Side-chain choices in a minibinder against a HicA family toxin

A protein surface that mixes charges of both signs with small polar side chains and exposed backbone is comfortable in water, and a binder must compensate for the water it displaces. That is the problem posed by this site on a type II toxin-antitoxin system HicA family toxin from Methanoculleus.

Target sequence: MSRRPVVSGFKVIKYLESLGYTCLRQTGSHVRMVTQNGDEKFHVVVPLHNELRVGTLYSILDEVSKATGIPRNELIDAIR

The binder has 93 residues and faces the target with its first two helices.

Starting binder sequence: DKAVEEKLDLVYDTLDFAINTYYVFELDNDISEEIKKKALEYIDESKKILLKMADEIKENPEISKEEVKKEIEKFLESFRKNMKELKELRDNQ

Folding the sequences together gives this model.
Amino acid sequence: MSRRPVVSGFKVIKYLESLGYTCLRQTGSHVRMVTQNGDEKFHVVVPLHNELRVGTLYSILDEVSKATGIPRNELIDAIR
Amino acid sequence: DKAVEEKLDLVYDTLDFAINTYYVFELDNDISEEIKKKALEYIDESKKILLKMADEIKENPEISKEEVKKEIEKFLESFRKNMKELKELRDNQ
């Protein structure tokens, strides 16, 4: 099987910014990001690690999928 | 502040561990949608509990590391019960 690429917290933040998220604040080693879709605000917390664990990454992208309507597998393909 | 950051690291490490452990069920193609949904609900619950704990540590930096560890252990007891439930559901599907 092909090796899963390394995805950093910084790369996730930059990608989410391209999708319309903005950084709200940093607390410890985590950044809270927010976007608005219609009347709803969607929040996600991104760890500032050089390599995110897969469940953490998928949890973030699931929240992004809810906020944007983009399927998680497309988000994964775009961020790698 | 190093002391506050160490307490926050305990909480965030616990959350990372719990999320990654629950995602084993969500990512398994052979597990029913009901079990996957319950795992996702436990992930959401874990986020609420532990992120609130992180906020409390930031608002009250004098809270001891031992008290933080005690609150984390309470969370882990609930986590172990939730994992037992998910494994039993998987084994009985």

All structures and binding changes here are computed predictions, not measurements. Each round makes one or more substitutions in the incumbent, the best binder so far, and is judged against it.

1. Q: Binder N20, on helix 1, rests against target R53 and G55 and hydrogen-bonds to T56 and the G55 backbone. Is N20->Y a good idea or a bad idea for binding? A: A bad idea; predicted binding drops, and the starting design stays. The variant has no reliable modelled position, but a tyrosine ring is probably too bulky to reproduce the amide's close hydrogen bonds.

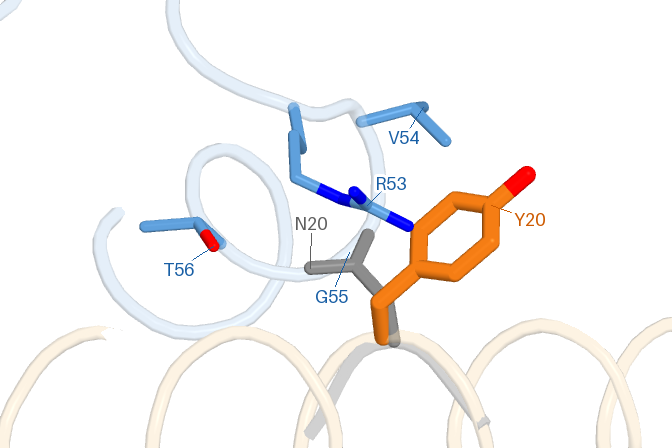
N20->Y overlaid on the incumbent's pose, with the old side chain gray, the new one orange, and target R53, V54, G55 and T56 blue. Here and below, any dashes link polar atoms that lie close in one sampled model; the text goes by what most predictions agree on, which may be fewer bonds.

2. Q: Binder D16 pairs with target R53 and hydrogen-bonds to T56, while binder I19 lies against target G55 and S59. On helix 2, K47 bonds to target S59 and E63. How would you rate D16->P, I19->V and K47->R together? A: Most likely harmful to predicted binding. The new contacts are uncertain. Proline may distort helix 1 as well as removing a charge, though no single substitution can be blamed.

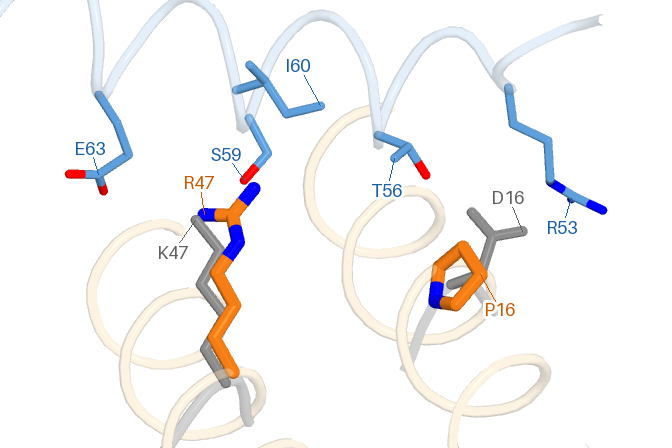
K47->R and D16->P on the incumbent's pose, near target R53, T56, S59 and E63.

3. Q: Binder Y12 leans on target H30, binder I43 grazes target S59, and binder K47 bonds to target S59 and E63. What is the net effect of Y12->R, I43->L and K47->L? A: A net loss in predicted binding. No dependable complex emerges. Giving up either the aromatic packing or the lysine's salt bridge could account for the loss.

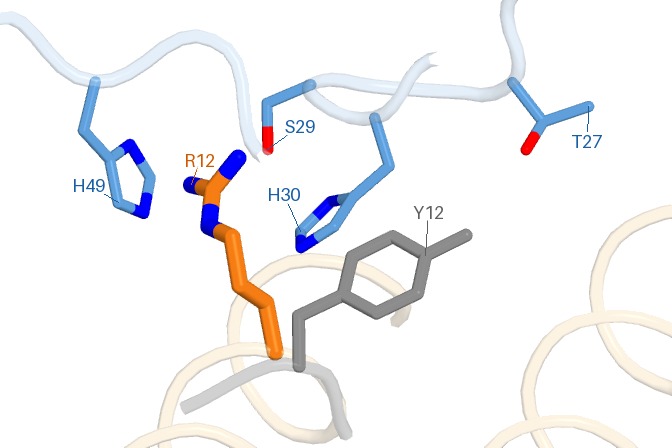
Y12->R on the incumbent's pose, with target T27, S29, H30 and H49.

4. Q: Binder I19 sits on helix 1 against target G55 and S59. Is I19->L harmful or helpful to the complex? A: Helpful, by prediction, and this variant becomes the incumbent. L19 only brushes the same residues, so the contacts do not explain the gain. One possibility is that leucine, which branches farther from the backbone, suits the helix better.

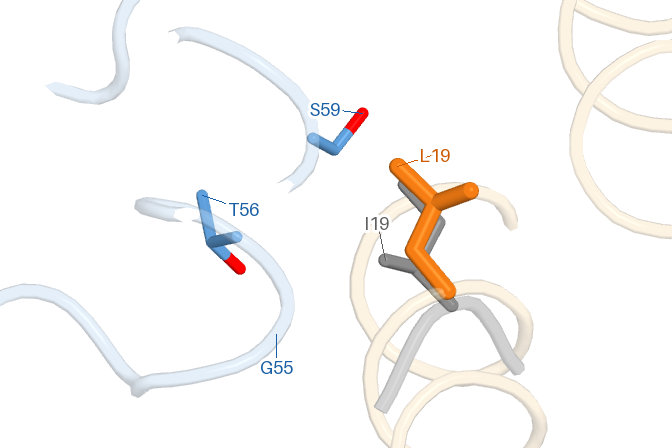
I19->L beside target G55, T56 and S59.

5. Q: Binder L27, late in helix 1, nestles against target Y58. Is L27->A likely to make the binder stickier? A: No, it is predicted to be far less sticky. Its placement is unresolved, but alanine's methyl group is presumably too short to cover the tyrosine ring as leucine does.

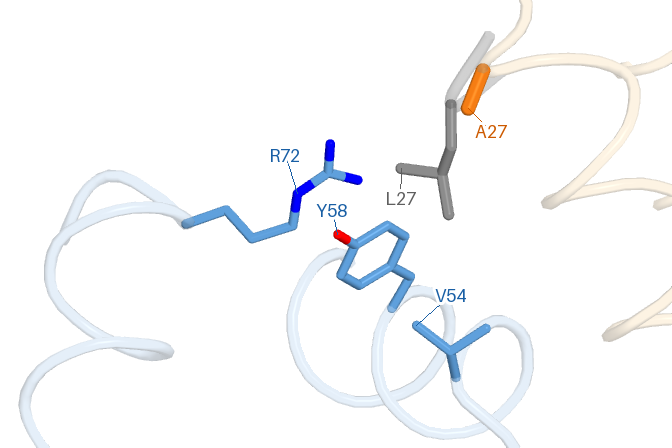
L27->A with target V54, Y58 and R72.

6. Q: In the incumbent, N20 touches target R53 and hydrogen-bonds to the backbone of G55 and T56, as well as the T56 side chain. Is N20->W a good idea or a bad one? A: A bad one; computed binding drops sharply, with no trustworthy pose. As with tyrosine, a large ring seems a poor fit so close to the target's backbone.

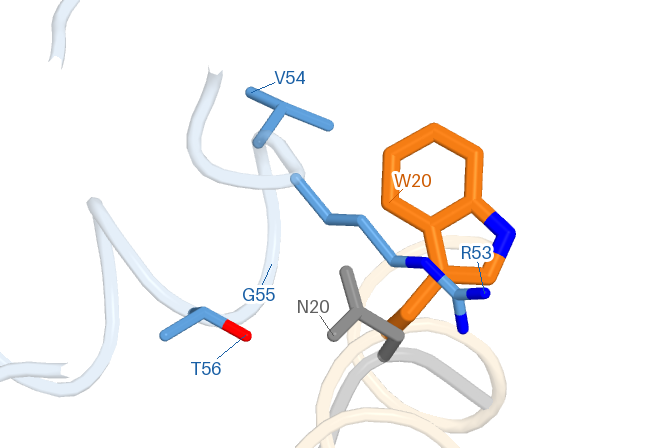
N20->W alongside target R53, V54, G55 and T56.

7. Q: Binder F17 has no lasting target contact, binder L19 brushes target G55 and S59, and L51 on helix 2 grazes target R32 and V45. How do F17->P, L19->M and L51->V rate as a set? A: Very harmful, the prediction says. The contacts cannot be assigned. Proline is a plausible suspect because it lacks the backbone NH that a helix needs, but it is not tested alone.

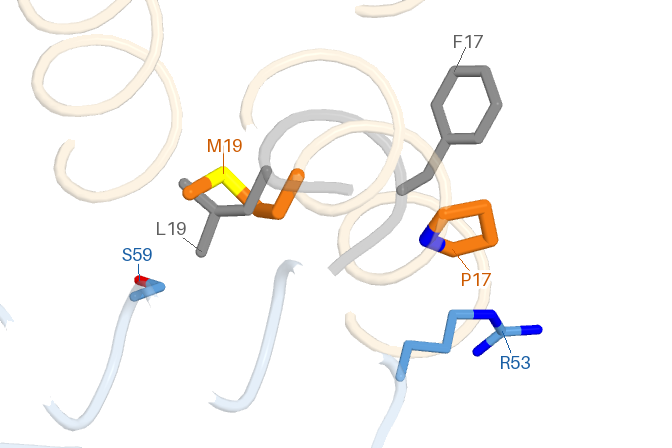
L19->M and F17->P with target R53 and S59.

8. Q: Binder Y23, on helix 1, spreads across target G55, Y58 and S59 and hydrogen-bonds to D62. What is the net effect of Y23->L? A: A large net loss in modelled binding. The variant cannot be placed reliably. Leucine keeps some hydrophobic character, but probably cannot replace the broad ring and its hydroxyl group.

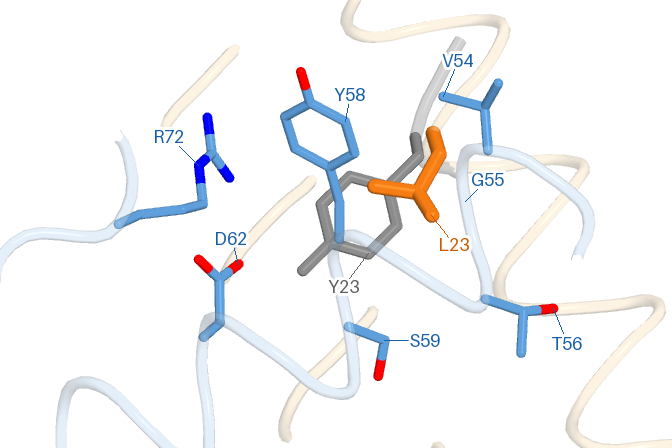
Y23->L on the incumbent's pose, among target G55, Y58, S59 and D62.

9. Q: Binder D16 bonds to target R53 and T56, binder L19 skims target G55 and S59, and binder N20 grips the target backbone at G55 and T56. Are D16->E, L19->H and N20->W harmful or helpful? A: Strongly harmful, by prediction, and the geometry is unclear. N20->W already does badly alone and may be enough to explain this, so we learn little about its companions.

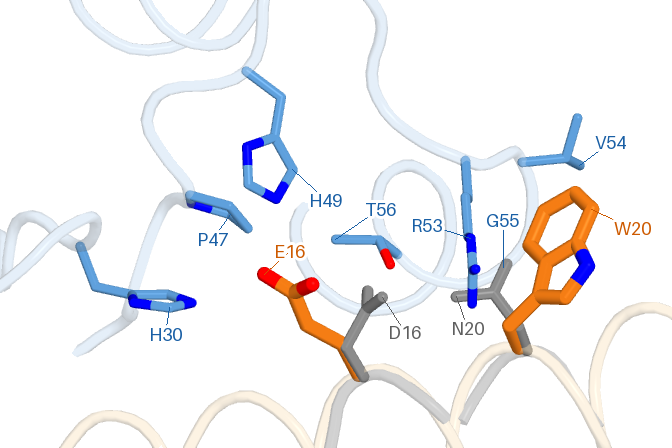
N20->W and D16->E on the incumbent's pose, near target H30, P47, R53, G55 and T56.

10. Q: Binder N20 lies beside target R53 while bonding to G55 and T56. Is N20->K likely to make the binder stickier? A: No, it is expected to be much less sticky. No clear arrangement is found. Lysine cannot accept a hydrogen bond from a backbone NH as an amide can, and target R53 may repel its positive charge.

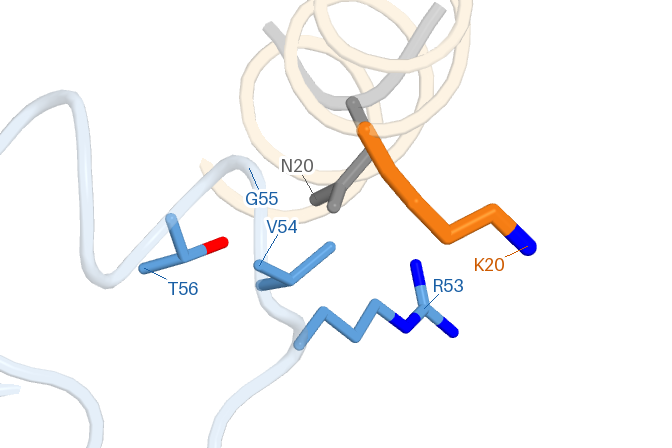
N20->K next to target R53, V54, G55 and T56.

11. Q: Binder K47 reaches from helix 2 to hydrogen-bond with target S59 and form a salt bridge with E63. K47->Q: good idea or bad idea? A: Bad idea; predicted affinity falls steeply. The new contacts are unknown. Glutamine can still form hydrogen bonds, which suggests that lysine's charge or reach is what matters.

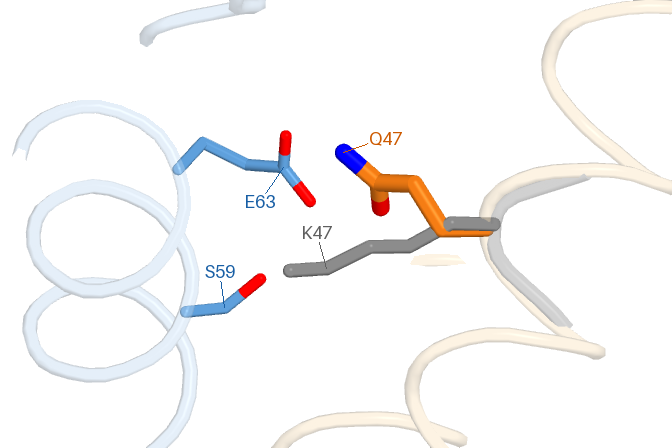
K47->Q on the incumbent's pose, with target S59 and E63.

12. Q: Binder E26, on helix 1, forms a salt bridge with target R72. How would you rate E26->L? A: Most likely very harmful to computed binding. The model offers no firm pose. Leucine cannot pair with arginine, and this particular incumbent may depend on that pairing.

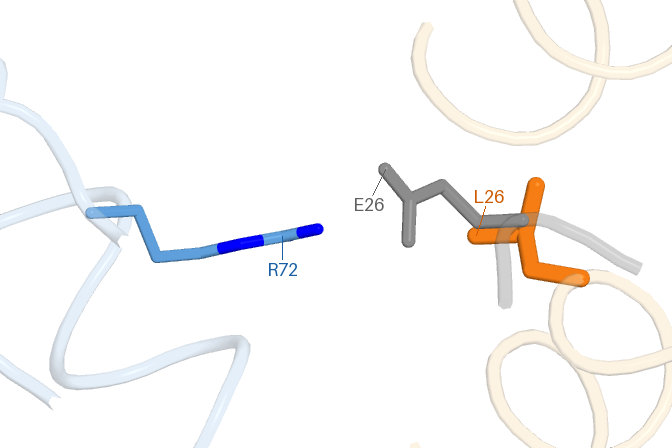
E26->L on the incumbent's pose, beside target R72.

13. Q: Binder Y12 rests on target H30 and V45, binder F17 has no regular target partner, and binder L27 meets target Y58. What is the net effect of Y12->I, F17->W and L27->F? A: A heavy net loss in predicted binding. Without a dependable structure, the causes stay tangled. Removing a ring at binder position 12 or adding one at 27 could each upset the packing.

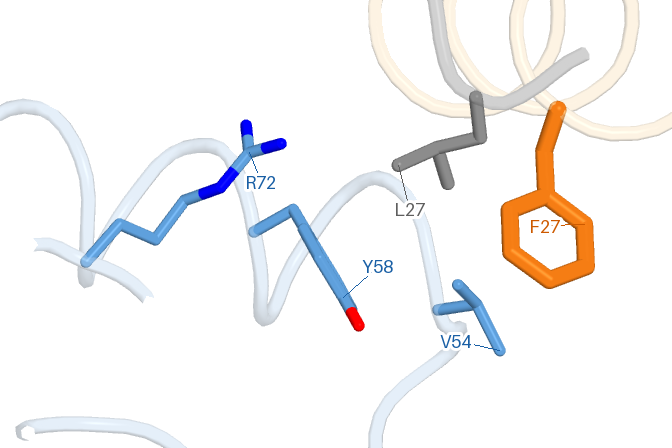
L27->F on the incumbent's pose, with target V54, Y58 and R72.

14. Q: Binder L27 makes a hydrophobic contact with target Y58. Is L27->V harmful or helpful? A: Severely harmful in the model, which leaves the contacts undetermined. Valine is also hydrophobic but is shorter, so, taken with alanine, the result suggests that reach and shape count here.

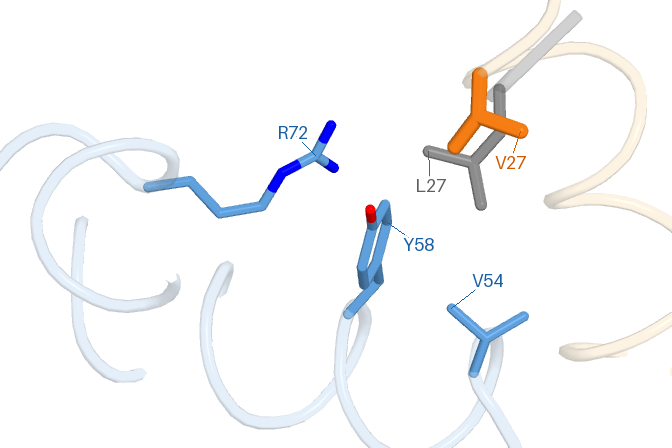
L27->V near target V54, Y58 and R72.

15. Q: Binder E26 offers its negative charge to target R72. Is E26->R likely to make the binder stickier? A: No, the prediction is far less sticky. The bound arrangement is uncertain, but reversing the charge plausibly turns an attraction into a repulsion.

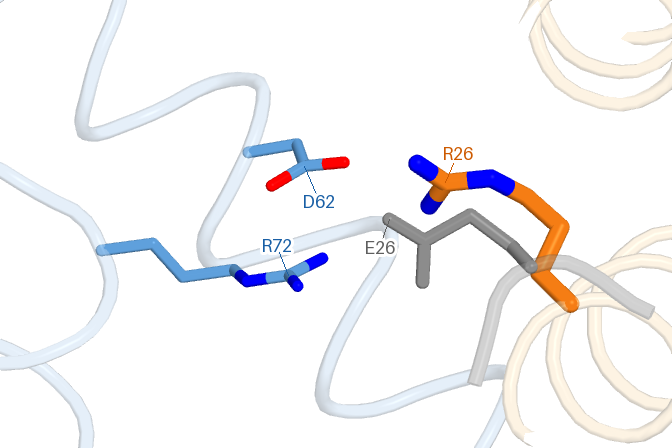
E26->R with target D62 and R72.

16. Q: Binder E5, early in helix 1, lies against G28 in a target loop. Is E5->D a good idea or a bad idea? A: A good idea; predicted affinity rises greatly, and D5 joins L19 in the incumbent. D5 forms a salt bridge with target R25 and presses against T27. Binder L8 now meets target R25, and binder D9 gains hydrogen bonds to target T27 and the G28 backbone. The shorter acid seems to let this end of the helix settle onto the loop. Elsewhere, binder D44 escapes the like charge of target E63, binder N20 loses its bond to the target T56 side chain, and binder E26 loses its salt bridge with target R72.

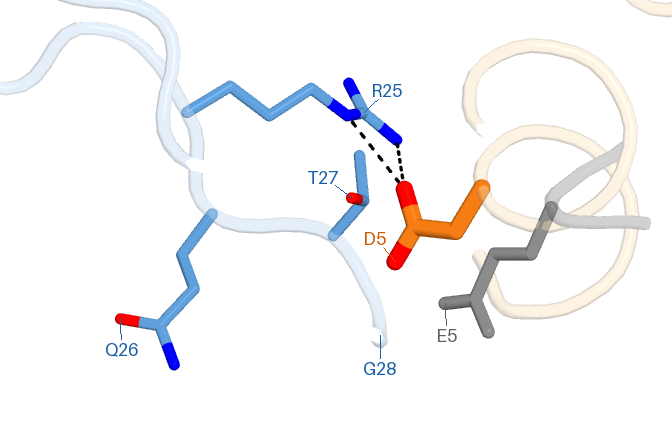
E5->D with target R25, Q26, T27 and G28.

17. Q: In this incumbent, E26 on helix 1 and I43 and K58 on helix 2 make no persistent contact with the target. How would you rate E26->I, I43->A and K58->V? A: Most likely beneficial to predicted binding, and all three are carried forward. I26 and A43 still have no regular partner, while V58 lightly touches target R25. Binder Y12 gains packing against target T27, and binder D28 loses a salt bridge with target R4. Removing a positive charge near target R25 may help, but the credit cannot be divided. In contrast to round 12, binder E26 has no salt bridge left to lose, which may be why it can now be replaced.

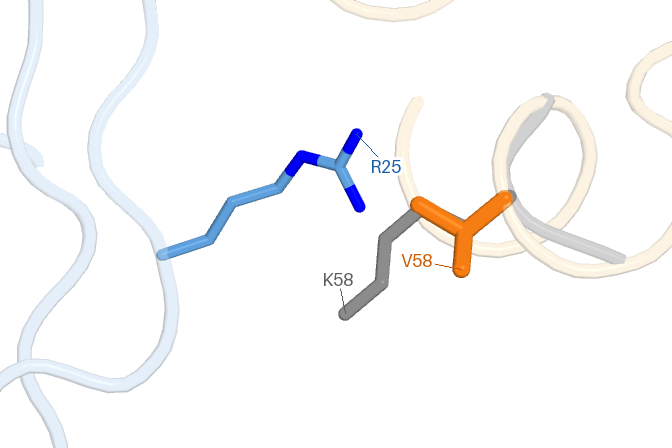
K58->V beside target R25.

18. Q: Binder D1, at the chain's tip, grazes target R25. Binder D9 hydrogen-bonds along the target from T27 to H30, and binder D44 pairs with target K66. What is the net effect of D1->W, D9->H and D44->N? A: A net loss in predicted binding, so the incumbent stays. W1 finds no stable partner, H9 bonds only to target S29, and N44 merely brushes target K66. Binder V58 sits closer against target R25, but binder D5 loses its salt bridge there, and binder Y12 loses a hydrogen bond to target R32. The thinner polar network is the likely cause, though no substitution is isolated.

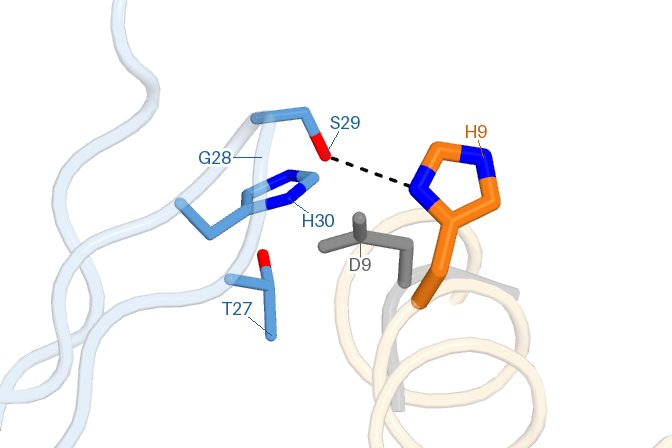
D9->H with target T27, G28, S29 and H30.

The best design overall comes from round 17 and carries E5->D, I19->L, E26->I, I43->A and K58->V. It is predicted to bind far better than the start, and its interface is modelled with confidence.

Final binder sequence: DKAVDEKLDLVYDTLDFALNTYYVFILDNDISEEIKKKALEYADESKKILLKMADEIVENPEISKEEVKKEIEKFLESFRKNMKELKELRDNQ

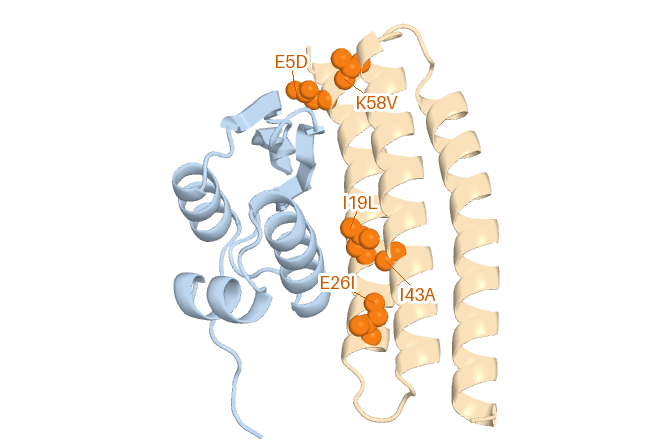
The whole final complex, with the target pale blue, the binder pale orange, and side chains that differ from the start as orange spheres.

The predictions favor a binder whose first helix carries most of the interface. Early in that helix they favor short acids: D5 to pair with target R25, and D9 to hydrogen-bond along target T27 to H30. Binder L8, Y12 and L15 add packing over target R25, T27, H30 and V45, and binder D16 bonds to target T56. Of these positions, only 5 is tested alone.

Farther along, the model prefers leucine at binder position 19 beside target S59, and a compact amide at 20 for the backbone of target G55 and T56. It favors tyrosine at 23, to cover target G55, Y58 and S59 while bonding to D62, and leucine at 27 against target Y58. Helix 2 supplies complementary charges, with K47 facing target E63, D44 facing target K66 and D55 facing target R32.

The predictions argue against large rings or lysine at binder position 20, loss of the tyrosine at 23, shorter side chains at 27 and a neutral residue at 47. Proline within helix 1 is probably best avoided too. An acid at binder position 26 is favored while it pairs with target R72, but appears dispensable once that pairing is gone, so each substitution is best judged against the contacts of the design at hand.